Client: The target is a DUF6471 domain-containing protein from Comamonadaceae, possibly just one domain of it: MTTRTTAASSSQTPEWAEWEELAWSTLVDAMKQHKVGYKVLSRELEKFGIYESPGQLNRKVNRKKFSAAFLLACLEAIDPDGEG

The starting antibody Fv, numbered sequentially along each chain, is: VH: DVQLQESGPSLVKPSQTLSLTCSVTGDSITSRQWSWIRKFPGNRLEYMGYVLRVGLTYYNPSLKSRISITRDTSKNQYYLDLNSVTTEDTATYYCANYSLRYWGQGTLVTVSA VL: DIVLTQSPATLSVTPGNSVSLSCRASQSIESYLHWYQQKSHESPRLLIKFATTLLSGIPSRFSGSGSGTDFTLSINSVETEDFGMYFCQQDYSNPFTFGGGTKLEIK

Backbone model:
Amino acid sequence: MTTRTTAASSSQTPEWAEWEELAWSTLVDAMKQHKVGYKVLSRELEKFGIYESPGQLNRKVNRKKFSAAFLLACLEAIDPDGEG
Amino acid sequence: DVQLQESGPSLVKPSQTLSLTCSVTGDSITSRQWSWIRKFPGNRLEYMGYVLRVGLTYYNPSLKSRISITRDTSKNQYYLDLNSVTTEDTATYYCANYSLRYWGQGTLVTVSA
Amino acid sequence: DIVLTQSPATLSVTPGNSVSLSCRASQSIESYLHWYQQKSHESPRLLIKFATTLLSGIPSRFSGSGSGTDFTLSINSVETEDFGMYFCQQDYSNPFTFGGGTKLEIK
């Protein structure tokens, strides 16, 4: 009685969907707090050598399945000196 | 809260490498982005380049293959190396954070035979 | 490279009067224009970021305006501690560049 179910990808469970929603709201809220739209985000990421158009960023963010690296780079680009 | 201090030689001979150290206190150098700026005689400022939190570097094309910015996380320091200097590299050198809010005091480096 | 042209090169003013310093970009930099003050033997001091945002601790007599290519730093009722060099700087695109500066001096 030790059978374990190998789960599908984490993005297919209700529990992971809630964490994906939190990741999305974390990024969108940071953008709102700092008054950073996708055009500005695209420009700031370009300074980090990351080339994504405002449209690409909008789609990627709102798909809500972006990588942790994408999230961290975006948050850093929004407030690179931690100035709030 | 964040403090930066430049150190290094004040006199460098032409064709040598100019090497400077920026010591950072009040923040970890791996937590943010850091930069080097210089001010020539006659009050002209130049943004030389920056190092990202993740260690990637971006350099002013005017300095191209002559410039290197590196870090030593154990010492909480980052460095400027400028190769093959000429008298035109005589300037006051500043370390600063990425957005140029926090500046070191500056150090004059004279390139002279 | 984006060239920032500051004018005038030197501005003489009697304390108590108001002044405006100009910075013009060779192409649109939107609002990616920042203003610095540098007094003799000091490091540059950031006054205004993103064209109009006054940094905490900077006197309210300083203000910034403009977007695109034409930017202005205004000092209302200049005080004696305001004399020195003023630089604009863009970080719209690499390489980031500075203007040539305006010297604000006592008349």

Consultant: All the structures and binding effects here are computed predictions, not laboratory measurements.

Client: Which direction does binding move with heavy Ser99 to Tyr, light Tyr32 to Asn and light Tyr92 to Ser?

Consultant: Sharply downward, the prediction says. Both light tyrosines lie against the target's Arg43. Asn32 hydrogen-bonds to Arg43 and neighbouring Glu44, but Ser92 only grazes the target. In heavy CDR3, Tyr99 trades a hydrogen bond to the target's Asp81 for contact with Pro80. Losing the rings or that bond could each be costly.

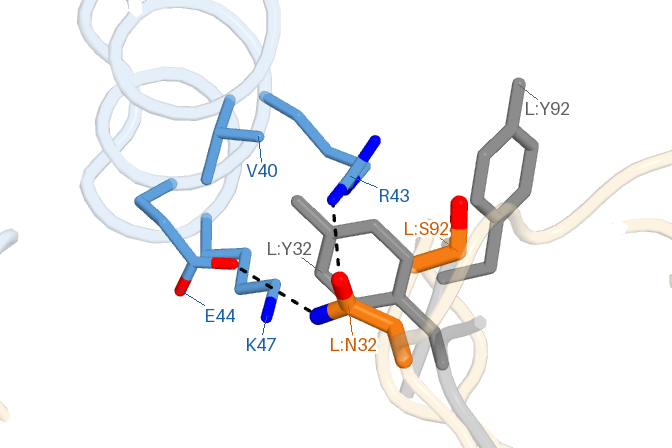
Light Tyr32 to Asn and Tyr92 to Ser near the target's Arg43, Glu44 and Lys47, with old side chains gray, new ones orange and target residues blue. Here and below, any dashes link polar atoms that lie close in one sampled model; some don't hold up in repeat predictions, and the text doesn't count them.

Client: What do heavy Ser99 to Gln and light Asn94 to Asp do to binding?

Consultant: They greatly weaken predicted binding. In the parent sequence, Ser99 bonds to the target's Asp81 and Asn94 brushes its Lys47. The variant cannot be placed reliably on the target, so its contacts offer no explanation.

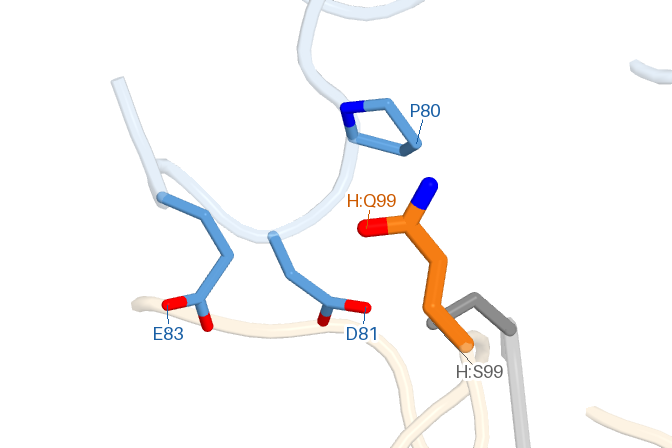
Heavy Ser99 to Gln beside the target's Pro80, Asp81 and Glu83.

Client: Do heavy Tyr50 to Lys and light Asp91 to Glu compromise binding relative to the parent sequence?

Consultant: Yes, they are predicted to. Lys50 loses the tyrosine's hydrogen bond to the backbone of the target's Lys47. Glu91 keeps the salt bridge to Lys47, but its longer side chain brings negative charge near the target's Glu44, which may repel it.

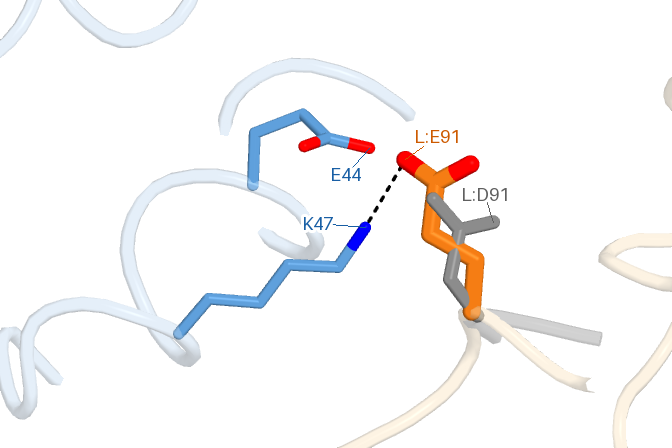
Light Asp91 to Glu with the target's Glu44 and Lys47.

Client: Say we engineered in heavy Ser31 to Asn and heavy Arg53 to Lys. Gain, loss, or no real change?

Consultant: A predicted gain, and this becomes the parent sequence. Lys53, in CDR2, keeps the salt bridge to the target's Glu76 and also rests against it. Position 31 hardly reaches Glu76 either way. The added packing may help, but this round cannot separate the substitutions.

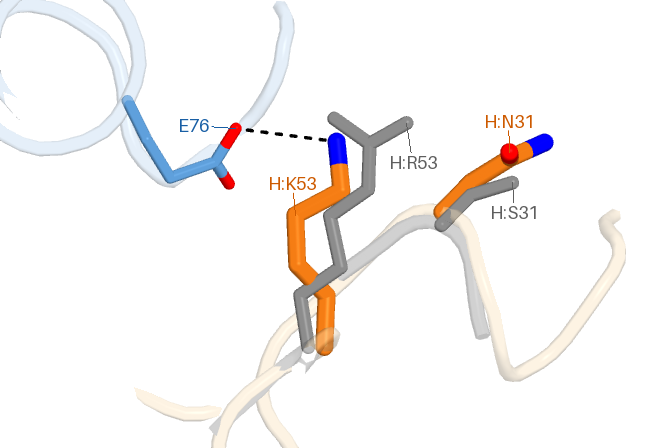
Heavy Arg53 to Lys and Ser31 to Asn around the target's Glu76.

Client: Which way does binding go with heavy Tyr58 to Ile and heavy Tyr98 to Arg?

Consultant: Upward in the prediction, so both carry forward. Ile58 gives up a hydrogen bond to the backbone of the target's Phe48 but keeps nonpolar contact with that residue. Arg98 leaves the target's Pro80 for a salt bridge with Glu44, despite the like charge of Lys47 nearby. Heavy Gln33 now lies against Pro80, while heavy Tyr50 loses its hydrogen bond and Lys53 its salt bridge. The new charge pair plausibly contributes.

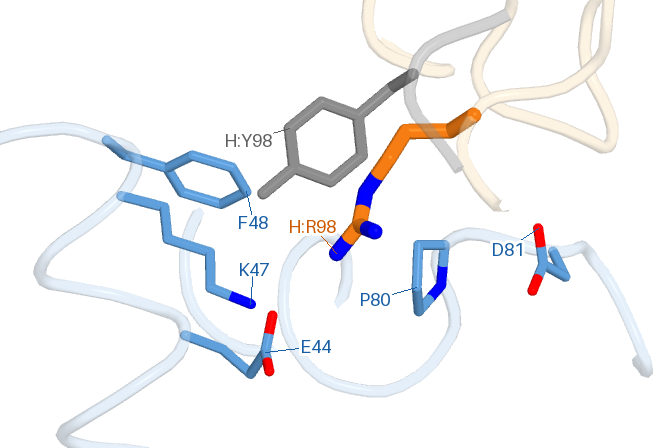
Heavy Tyr98 to Arg among the target's Glu44, Lys47, Phe48, Pro80 and Asp81.

Client: What do light Tyr92 to Trp and light Ser93 to Ala do?

Consultant: Nothing notable; predicted binding holds steady, and the parent sequence stays. Like tyrosine, Trp92 lies against the target's Arg43 and hydrogen-bonds to it through the backbone. Ser93 has little contact to lose. Light Glu30 gains a salt bridge to the target's Lys39, without evident benefit.

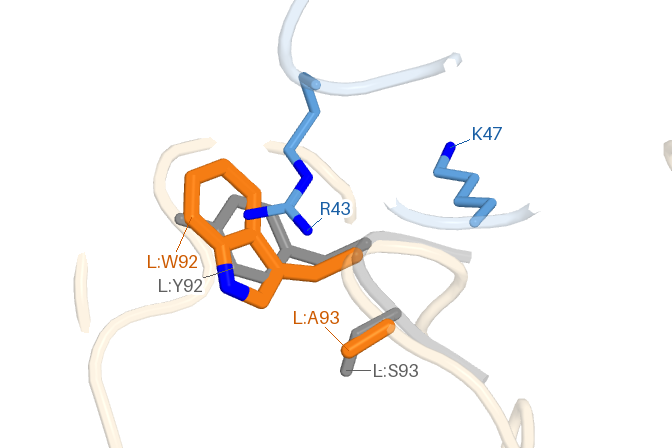
Light Tyr92 to Trp and Ser93 to Ala near the target's Arg43 and Lys47.

Client: Is binding compromised by heavy Leu52 to Arg and light Asp91 to Lys?

Consultant: Yes, severely, according to the prediction. Arg52 still touches the target's Phe48 and Glu76, and Lys91 keeps the backbone bond to its Lys47, so the contacts explain little. I suspect a cost from placing charge against Phe48, or from setting one lysine beside another.

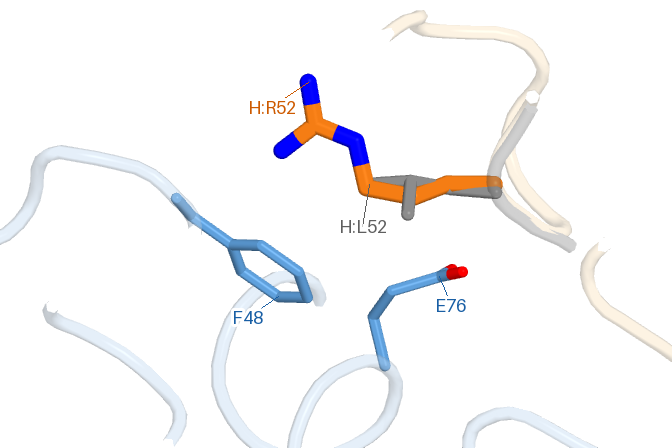
Heavy Leu52 to Arg with the target's Phe48 and Glu76.

Client: Suppose we introduce light Glu30 to Asp and light Tyr92 to Trp. Gain, loss, or no real change?

Consultant: No real change is predicted. Neither acid at position 30 holds a steady contact here, and Trp92 again reproduces tyrosine's contacts with the target's Arg43. Either ring seems able to cover the arginine.

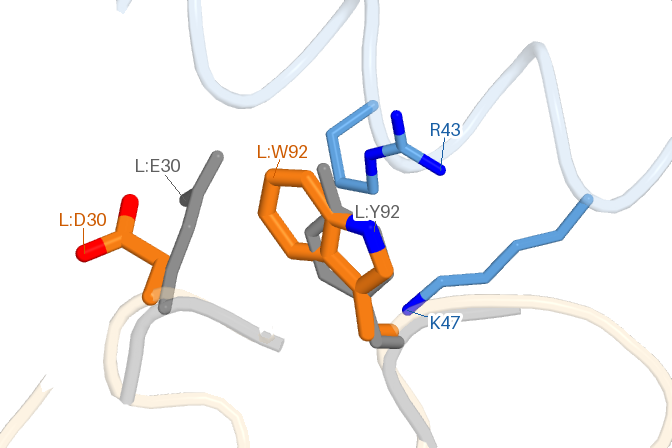
Light Tyr92 to Trp and Glu30 to Asp, with the target's Arg43 and Lys47.

Client: Where does binding move with heavy Lys53 to Arg and light Tyr92 to Phe?

Consultant: Nowhere; the prediction stays flat. Arg53 restores the salt bridge to the target's Glu76 and adds bonds to the backbone of Leu75 and Glu76, so more contacts need not mean a better design. Phe92 retains the contacts with the target's Arg43, suggesting that the hydroxyl is dispensable. The result also cautions against crediting Lys53 alone for the earlier gain.

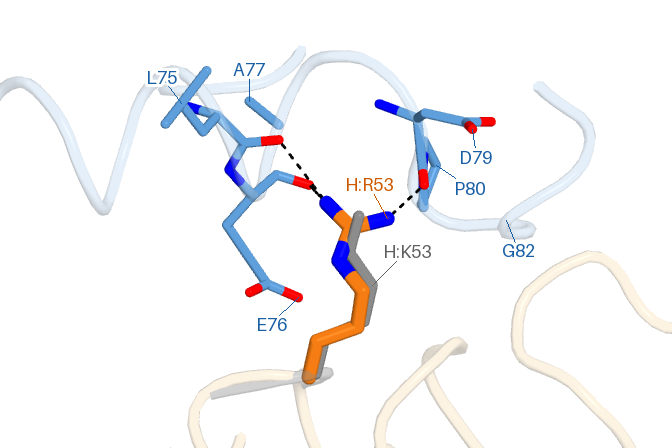
Heavy Lys53 to Arg beside the target's Leu75, Glu76 and Asp79.

Client: What do heavy Leu52 to Phe and heavy Ser99 to Gly do to binding?

Consultant: They are predicted to weaken it. Phe52 touches the target's Phe48 and Glu76 just as leucine does, while Gly99 bonds to its Asp81 through the backbone. The contacts leave the cause open: the ring may fit less well, or glycine may loosen the loop while removing serine's hydroxyl.

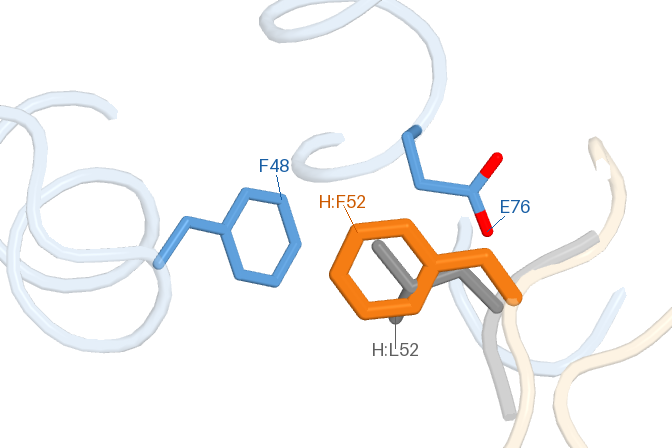
Heavy Leu52 to Phe against the target's Phe48 and Glu76.

Client: Do heavy Gln33 to Lys and heavy Leu52 to Arg compromise binding?

Consultant: Yes, the predicted loss is large. Lys33 forms a salt bridge with the target's Glu76 but gives up glutamine's packing and backbone bond with Pro80, and heavy Arg32 loses hold of the target's Asp81. Arg52 keeps leucine's partners. Both variants containing it fare much worse, which makes it suspect, though it never appears alone.

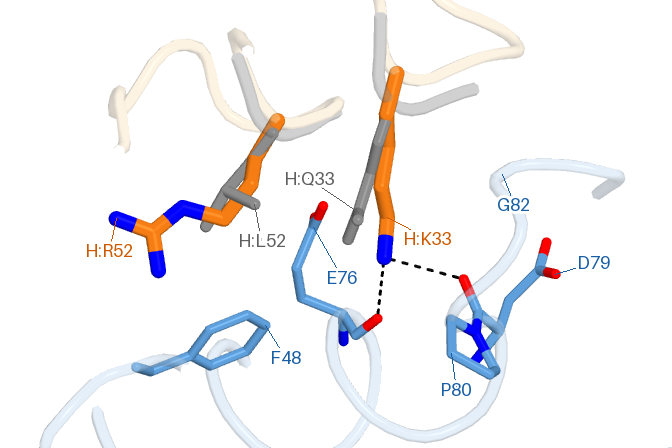
Heavy Gln33 to Lys and Leu52 to Arg near the target's Phe48, Glu76 and Pro80.

Client: Say we put in light Tyr32 to Phe and light Ser93 to Arg. Gain, loss, or no real change?

Consultant: A predicted loss. Phe32 still lies against the target's Arg43, but Arg93 brings a like charge close to it. Light Tyr92 and Asn94 also lose their bonds to the target's Arg43 and Lys47. Repulsion may be shifting light CDR3, though the missing hydroxyl could matter too.

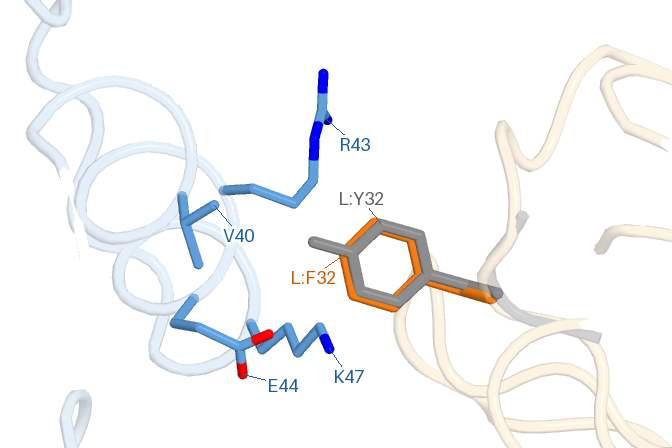
Light Tyr32 to Phe near the target's Val40, Arg43, Glu44 and Lys47.

Client: Which direction does binding take with heavy Lys53 to Arg, heavy Val54 to Lys and light Ser93 to Glu?

Consultant: Downward, by prediction. Arg53 makes the same bonds as when it was tolerated, pointing suspicion at the other substitutions. Lys54 loses valine's backbone bond to the target's Glu76, and Glu93 only skims its Arg43. Neither new charge finds a partner.

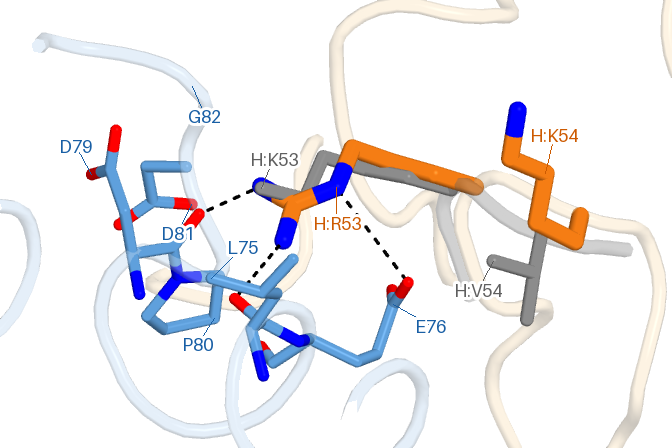
Heavy Lys53 to Arg and Val54 to Lys near the target's Leu75, Glu76 and Asp79.

Client: What is the effect of heavy Asn31 to Ser and heavy Lys53 to Tyr?

Consultant: They weaken predicted binding substantially. Position 31 remains peripheral. Tyr53 spreads across the target's Asp79, Pro80 and Gly82, but heavy Arg32, Gln33 and Asn97 lose contacts with that same loop. The ring may displace them, and it removes a positive charge from an acidic patch.

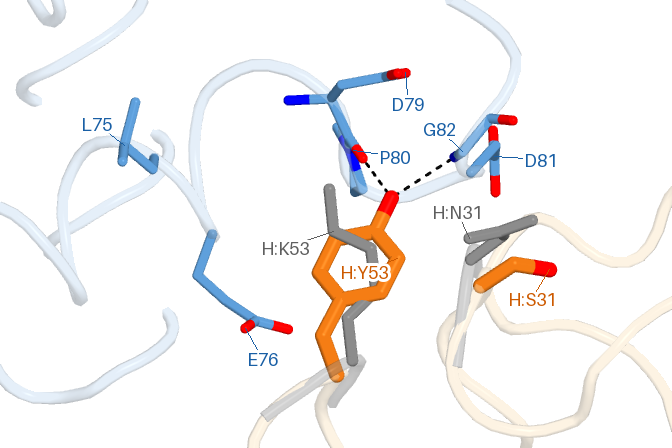
Heavy Lys53 to Tyr and Asn31 to Ser beside the target's Glu76, Asp79, Pro80 and Gly82.

Client: Do heavy Arg32 to Lys, light Leu55 to Met and light Tyr92 to Trp compromise binding?

Consultant: No, they are a predicted improvement and join the parent sequence. The contacts hardly show why. Lys32 touches the target's Asp81 and bonds to its backbone as arginine does, Met55 has no steady contact, and Trp92 was neutral in earlier pairings. Light Glu30 regains its salt bridge to the target's Lys39, but that has appeared before without a gain.

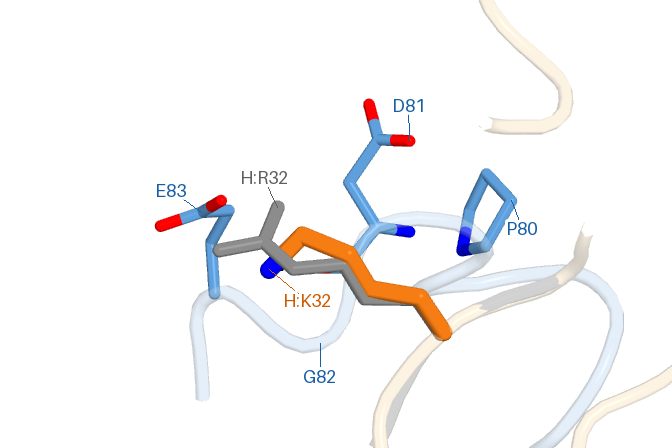
Heavy Arg32 to Lys beside the target's Pro80, Asp81, Gly82 and Glu83.

Client: Say we engineered in light Glu30 to Asp and light Ser93 to Ala. Gain, loss, or no real change?

Consultant: No real predicted change, so the parent sequence stands. The shorter Asp30 loses the salt bridge to the target's Lys39, suggesting that this pair contributes little. Ala93, like serine, just brushes the target's Arg43.

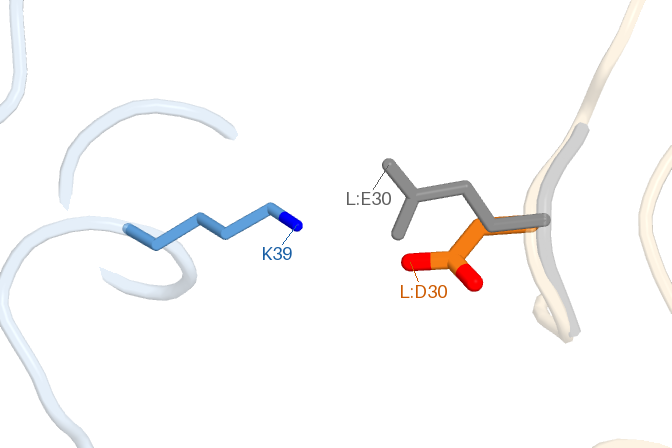
Light Glu30 to Asp with the target's Lys39.

Client: Which design is best overall?

Consultant: The one carrying heavy Asn31, Lys32, Lys53, Ile58 and Arg98 with light Met55 and Trp92. Its interface is confidently modelled, and it is predicted to bind far better than the start.

Its sequence is: VH: DVQLQESGPSLVKPSQTLSLTCSVTGDSITNKQWSWIRKFPGNRLEYMGYVLKVGLTIYNPSLKSRISITRDTSKNQYYLDLNSVTTEDTATYYCANRSLRYWGQGTLVTVSA VL: DIVLTQSPATLSVTPGNSVSLSCRASQSIESYLHWYQQKSHESPRLLIKFATTLMSGIPSRFSGSGSGTDFTLSINSVETEDFGMYFCQQDWSNPFTFGGGTKLEIK

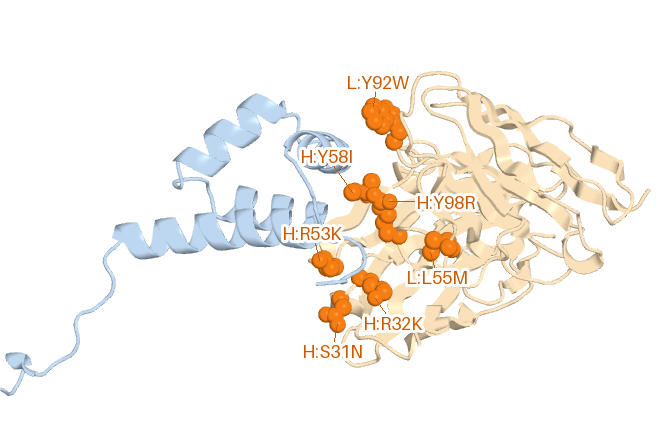
The whole final complex, with the target pale blue, the binder pale orange and side chains that differ from the start as orange spheres.

Client: What does this target want from a binder?

Consultant: Most substitutions come in groups, so single-position preferences are inferences. Along the target's helix from Arg43 to Phe48, the predictions favor aromatic rings against Arg43: Tyr at light 32, and Tyr, Phe or Trp at light 92. They favor light Asp91 and Phe96 beside Lys47, heavy Arg98 paired with Glu44, and aliphatic heavy Leu52 and Ile58 against Phe48.

At the target's acidic stretch from Glu76 to Asp81, they favor Lys or Arg at heavy 53, Val at 54 and a basic residue at 32. Neutral hydrogen-bonding side chains complete the site, with heavy Gln33 at Glu76 and Pro80, and heavy Asn97 and Ser99 at Asp81.

They argue against new charges at heavy 33, 52 and 54 or light 93, bulky rings at heavy 52 and 53, and replacing heavy Ser99 or light Asp91. An extra salt bridge or a larger footprint seems a poor trade if it disturbs the contacts with the target's Pro80 and Asp81.